Researcher: The target is the bacterial ribonuclease VapC: MTLFVDTTVWYAAADSADRSNARAREILSAGDRLVTTDHVLVECWTLLRARIHRAAAETFWDGLRGGIARIESVGVADLHAAWAIGRAFQHQDFPIVNRTSFAVMERLGVERVASFDNGFAIYRYGPRRARAFRVVR

The starting design is a 91-residue minibinder: MSKEDYLEKVKELLREIGYKNAEVLQFALLKEKEKVRAYVRIRNPDLDNTILEGLFTFSENEVTEFTIFPEGEGSPELQEETAEILASEES

In silico complex, binder last:
């Protein structure tokens, strides 16, 4: 099955001190076909460098270069959709990388997401905005 | 954990993800060797009393997978999961 992986799961798997490290590694090794975005890559790399050190960020990037996940590029149409999501959910504080992830998932038809971020559980799409993602965490 | 304990964890999650005033209309469990799966049907008064369905998986007493969808709009896979859980309650 295809599984979108957001920053929170990548980060937890890469930080051995993270309380969710074991769960994140279990999720990533469960045999799903993994997909993420270049936006998620940049966000996770930046967080790892800031909270741990550069070597941790580089190790994470090396893993992605090794092909553990498909890295989908965020395009101009995705950025427009992410902007529109922000307009539709003015009372929610969805960061830009969450919104570009939502947009890419909708474009690819990916309904499953690995995330510890409740934004992926709150977001709604499709007709009458009634559809929710299937969240793995 | 008891059935009531699982229901409370589902209610906590529902409140956390935006269903703060939802009324539980139906709750069913299927206890398996390594996990517990749950089905819920809720009425959301904050969204014109829309009826929603939810599927939840617990591992080690924590929700590890879940989805919420409008009544009757589940994918064939979700419909099959729902049927498995409901059938276990009727035997």
């Amino acid at each position: 099955m295809t599984l979108f992986v957001d920053t929170t799961v990548w980060y937890a798997a890469a930080d051995s001190a993270d309380r969710s490290n074991a769960r994140a590694r279990e999720i990533l090794s469960a045999g799903d076909r993994l997909v993420t975005t270049d936006h998620v890559l940049v966000e996770c790399w930046t967080l790892l460098r800031a909270r741990i050190h550069r070597a941790a960020a580089e190790t994470f990037w090396d893993g992605l270069r090794g092909g553990i996940a498909r890295i989908e590029s965020v395009g101009v149409a995705d950025l427009h959709a992410a902007w529109a999501i922000g307009r539709a959910f003015q009372h929610q504080d969805f960061p830009i990388v969450n919104r570009t992830s939502f947009a890419v998932m909708e474009r690819l038809g990916v309904e499953r997401v690995a995330s510890f971020d409740n934004g992926f559980a709150i977001y709604r799409y499709g007709p009458r905005r009634a559809r929710a993602f299937r969240v793995v965490r | 954990m008891s059935k009531e304990d699982y229901l409370e964890k589902v209610k906590e999650l529902l409140r956390e993800i935006g269903y703060k005033n939802a009324e539980v209309l139906q709750f069913a469990l299927l206890k398996e060797k390594e996990k517990v799966r749950a089905y819920v049907r809720i009425r959301n008064p904050d969204l014109d009393n829309t009826i929603l369905e939810g599927l939840f998986t617990f591992s080690e007493n924590e929700v590890t997978e879940f989805t919420i969808f409008p009544e009757g709009e589940g994918s064939p896979e979700l419909q099959e999961e729902t049927a498995e859980i409901l059938a276990s309650e009727e035997s």

Where do they meet?

Modeller: The binder's fourth strand pairs with the target's backbone at Val135 and Arg137, and its Phe66 rests on target Ala121, Val135 and Arg137. The site is rich in arginine: binder Glu65 and Glu81 form salt bridges with Arg134, and Glu73 with Arg128. All structures and outcomes here are computed, not measured.

Researcher: If I68F/E81Q were made, would binding suffer?

Modeller: Yes, it is predicted to. Binder Gln81 loses the salt bridge to target Arg134, though binder Glu77 forms one instead. The bulkier Phe68 only grazes target Arg124 and Ala132. Either edit could be responsible.

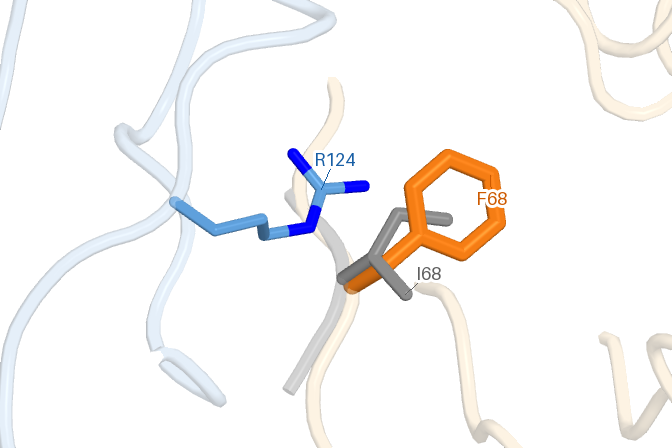
I68F near target Arg124, with the old side chain gray, the new one orange and target residues blue. In every panel, a dashed line is a polar contact in that particular model; only those that persist from model to model count as bonds in the text.

Researcher: How does P70M compare with the starting design?

Modeller: It probably outperforms it, and becomes the best design so far. Met70 rests on target Ala130 as proline did, while backbone hydrogen bonds appear from binder Glu16, Thr64 and Ile68 to target Asn118, Arg23 and Arg124 respectively. Removing proline's rigid ring may let the strand settle.

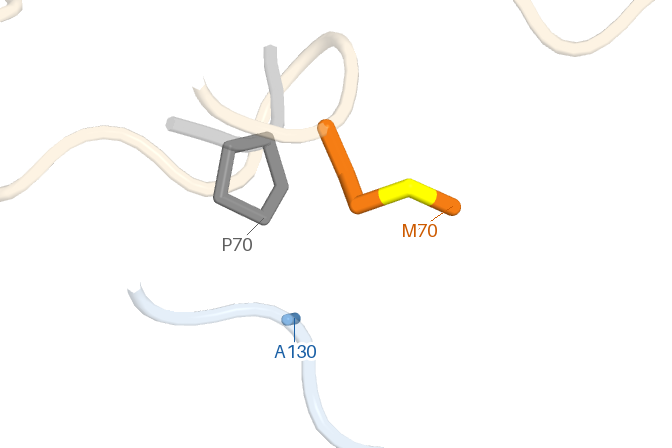
P70M beside target Ala130.

Researcher: Where does T67I/E73R stand against that?

Modeller: Predicted level, so it is not kept. Ile67 trades a hydrogen bond to target Phe133's backbone for packing against Ala132, Phe133 and Arg134. Arg73 replaces the salt bridge to target Arg128 with a like charge, and binder Tyr19 and Met70 lose contacts. The added packing may offset these losses.

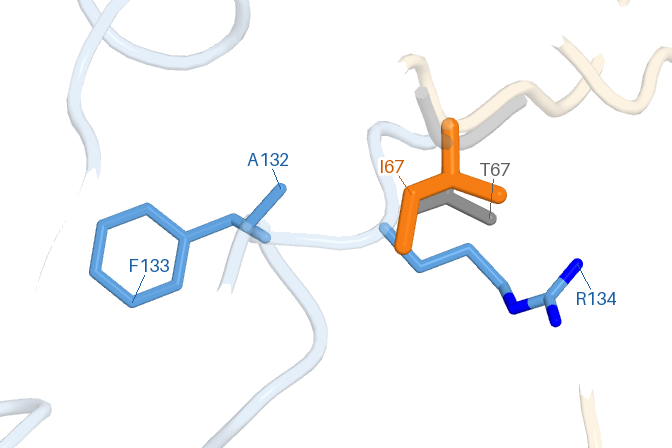
T67I with target Ala132, Phe133 and Arg134.

Researcher: Would E73L/E81A weaken binding?

Modeller: Yes, the predicted loss is large. The salt bridges to target Arg128 and Arg134 both go, and binder Glu77 sits near the like-charged target Glu111. Leu73 still touches target Ala130, but offers the arginine no polar partner.

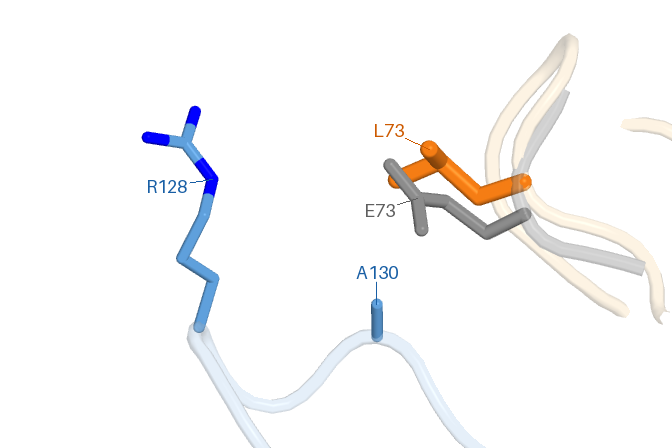
E73L with target Arg128 and Ala130.

Researcher: Evaluate E73D/E81N against the best design so far.

Modeller: It probably underperforms. Asp73 preserves the contacts with target Arg128 and Ala130, but Asn81 loses Arg134. Binder Glu77 bridges to that arginine, while Glu65 stops packing against it. That hints at trouble around Arg134, though neither edit is isolated.

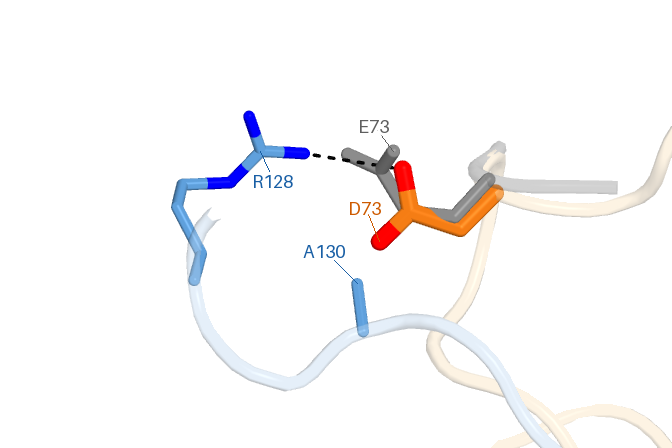
E73D with target Arg128 and Ala130.

Researcher: Where does E16G/F66T stand?

Modeller: Far behind, by prediction. Thr66 keeps the backbone pairing with target Val135 but loses the ring's packing. Gly16 gives up a salt bridge to target Arg137, and binder Glu65 loses one to Arg112. Any of these could contribute.

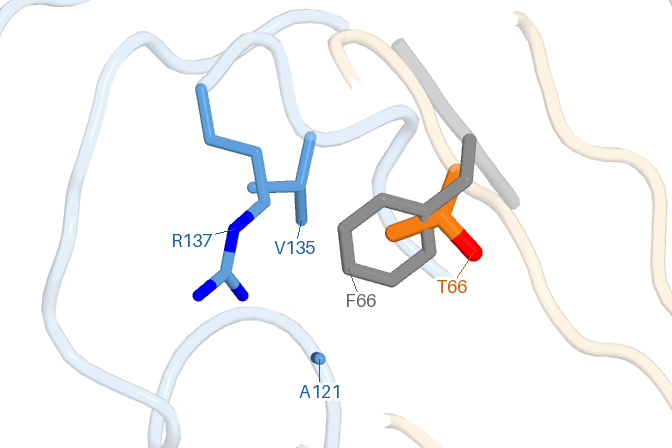
F66T with target Ala121, Val135 and Arg137.

Researcher: Would binding suffer with L52Y/E73Y?

Modeller: No, it is expected to improve, and both edits carry forward. Tyr73 exchanges the salt bridge with target Arg128 for a hydrogen bond and packing, plausibly because an aromatic ring suits arginine's flat face. Tyr52 newly brushes target Arg124. Binder Met70 gains backbone pairing with target Ala130, though Glu16 and Thr64 lose their bonds to target Asn118 and Arg23. The tyrosines' shares cannot be separated.

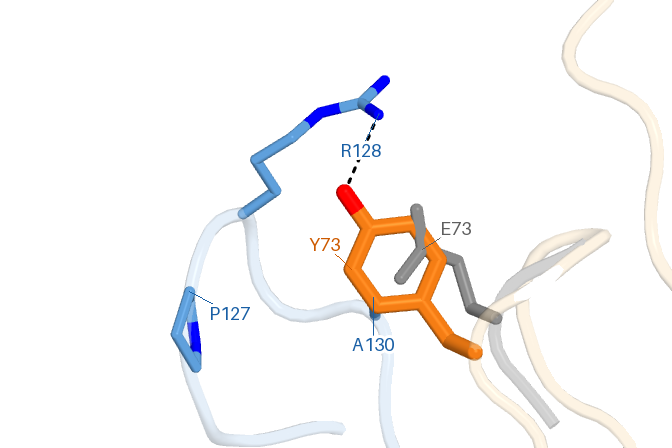
E73Y with target Pro127, Arg128 and Ala130.

Researcher: How does F66H compare?

Modeller: It probably does far worse, and the model cannot place it reliably. Histidine's polar ring may suit the greasy patch at target Ala121 and Val135 poorly, but there are no dependable contacts to check.

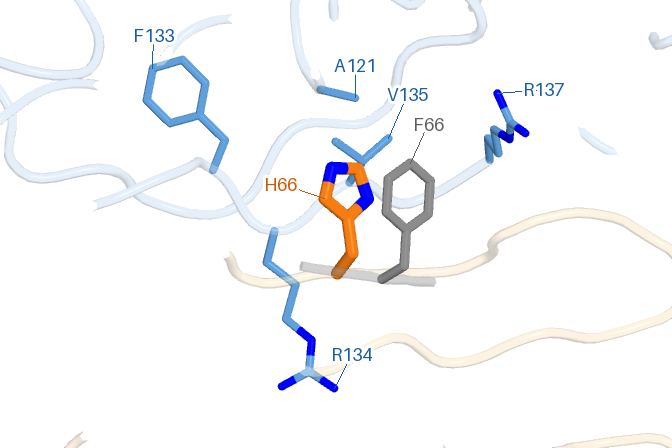
F66H laid onto the earlier design's pose, with target Ala121, Phe133, Arg134, Val135 and Arg137.

Researcher: And where does E16K/L78K fall?

Modeller: Far behind in predicted binding. Lys16 loses the salt bridge to target Arg137. Lys78 gains a hydrogen bond to target Ala132's backbone, where leucine had only skimmed Arg134. Extra positive charge may be unwelcome among these arginines.

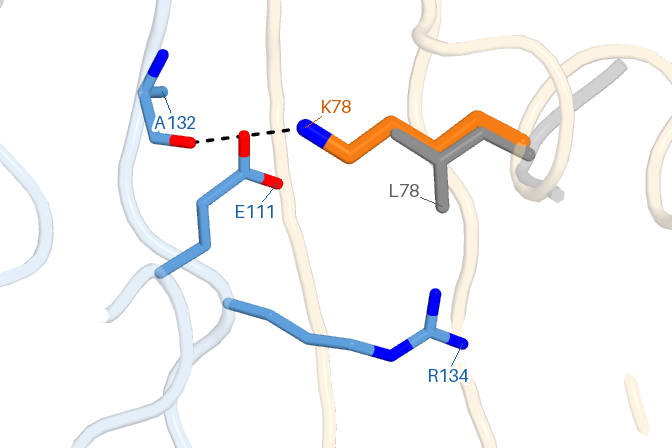
L78K with target Glu111, Ala132 and Arg134.

Researcher: If E65D were made, would binding suffer?

Modeller: Yes, modelled binding weakens. Asp65 holds on to target Arg134 but loses the salt bridge to Arg112 and the packing on Val136. The charge is unchanged, so glutamate's extra reach seems to matter.

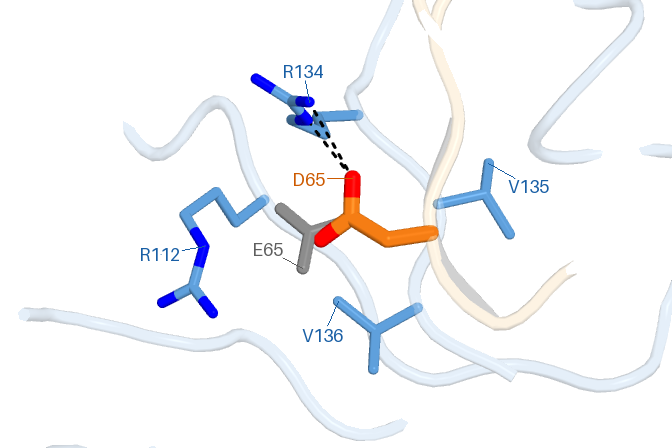
E65D with target Arg112, Arg134, Val135 and Val136.

Researcher: Evaluate Y19K/F66L.

Modeller: It probably underperforms by a wide margin. Lys19 puts positive charge beside target Arg124. Leu66 retains target Val135 but loses Ala121 and Arg137, and binder Ile17 and Glu16 lose their hold on those residues too. Both repulsion and poorer packing may contribute.

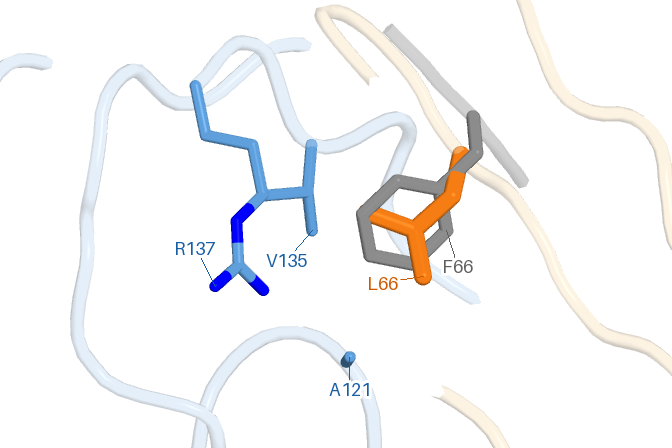
F66L with target Ala121, Val135 and Arg137.

Researcher: Where does I68F/L78A stand?

Modeller: It is predicted far behind, with no trustworthy pose. Binder Ile68 and Leu78 only lightly touched target Ala132 and Arg134, so those contacts explain little. The edits might disturb the binder's own packing.

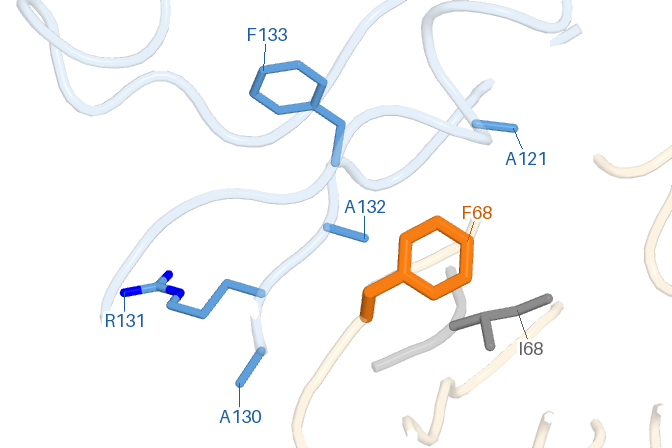
I68F laid onto the earlier design's pose, with target Ala121, Ala130, Arg131, Ala132 and Phe133.

Researcher: Would Y19F/I68V hurt binding?

Modeller: No, predicted binding improves, making this the best design so far. Phe19 grazes target Arg124 as tyrosine did, while Val68's backbone now hydrogen-bonds to it. A smaller side chain may ease that approach, though the gain belongs to the pair.

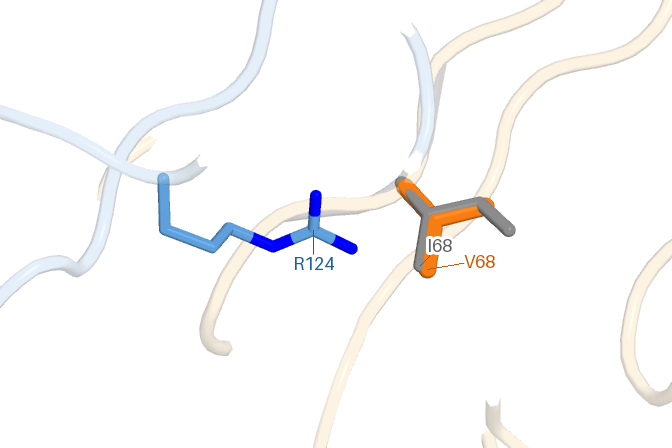
I68V beside target Arg124.

Researcher: How does E65K/E81P compare?

Modeller: It probably does far worse, and its placement is uncertain. The edits remove the acids bridging to target Arg112 and Arg134. Lysine could repel those arginines, and proline could disrupt the binder's second helix.

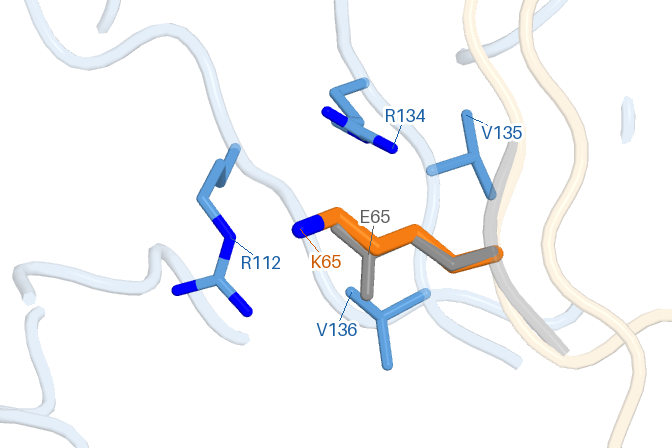
E65K laid onto the earlier design's pose, with target Arg112, Arg134, Val135 and Val136.

Researcher: Where does L13Q/T64G land?

Modeller: Far behind in the prediction, without a reliable pose. Binder Thr64 lay against target Arg23 and paired with Arg137's backbone, while Leu13 just brushed Arg137. Glycine may loosen the strand, or glutamine may unsettle the first helix.

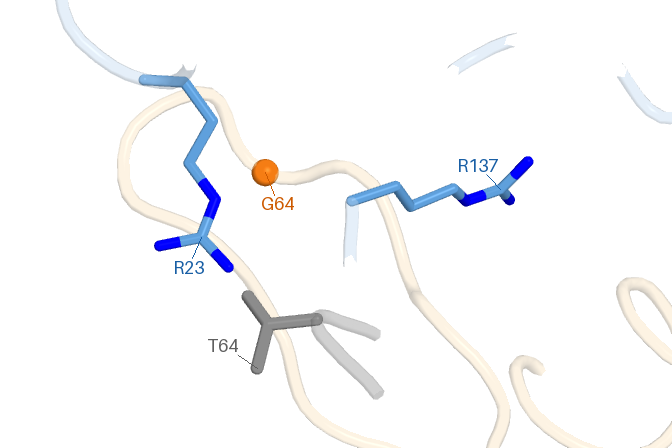
T64G laid onto the earlier design's pose, with target Arg23 and Arg137.

Researcher: Would binding suffer with F66S?

Modeller: No, it is predicted to hold steady, and the edit is not kept. Ser66 retains backbone pairing with target Val135 but loses all the ring's packing. So the ring is not indispensable in this design, and neither lost packing nor polarity alone explains the earlier mutants here. The contacts do not show why serine is tolerated.

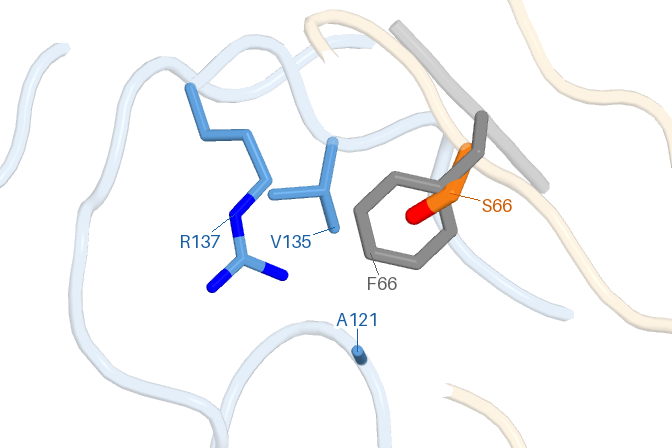
F66S with target Ala121, Val135 and Arg137.

Researcher: Evaluate E81M.

Modeller: It probably matches the best design so far, which stays. Met81 loses the salt bridge to target Arg134, and binder Glu77 forms one. That may compensate, but the same swap occurred in the weaker Gln81 and Asn81 mutants, whose partner edits may have mattered.

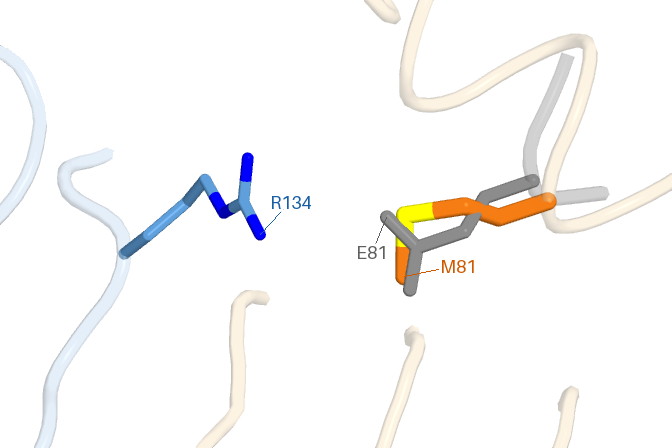
E81M beside target Arg134.

Researcher: Which design is best overall?

Modeller: The one carrying Y19F/L52Y/I68V/P70M/E73Y, with a confidently modelled interface and predicted binding far better than the start: MSKEDYLEKVKELLREIGFKNAEVLQFALLKEKEKVRAYVRIRNPDLDNTIYEGLFTFSENEVTEFTVFMEGYGSPELQEETAEILASEES

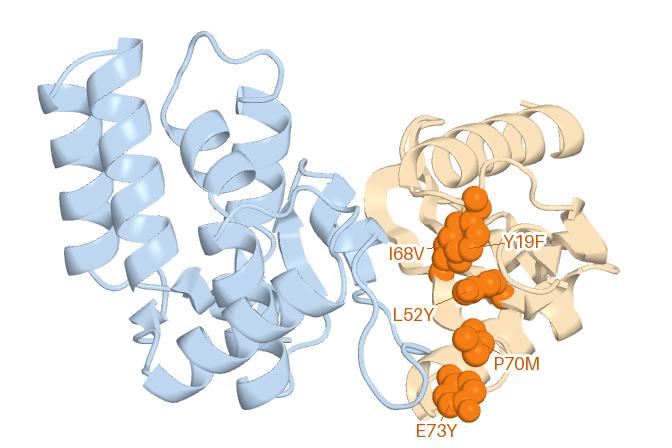
The final complex, with the target pale blue, the binder pale orange and the side chains changed from the start as orange spheres.

Researcher: What does this target want from a binder?

Modeller: The predictions favor a strand whose backbone pairs with target Arg137, Val135 and Ala130, through binder positions 64, 66 and 70. Along it, they favor glutamate at 65, long enough to reach both target Arg112 and Arg134, and methionine over proline at 70. Phenylalanine at 66 covers target Ala121 and Val135, although serine holds level. Tyrosine at 73, against target Arg128, and valine at 68, by Arg124, are favored as parts of paired edits. Binder Glu81 also engages target Arg134 but can give way to methionine.

They disfavor aspartate at 65 and histidine at 66. With less certainty, since these came in pairs, they disfavor phenylalanine at 68, glycine at 64, removing the acids at 73 and 81 together, and adding lysines facing this arginine-rich surface.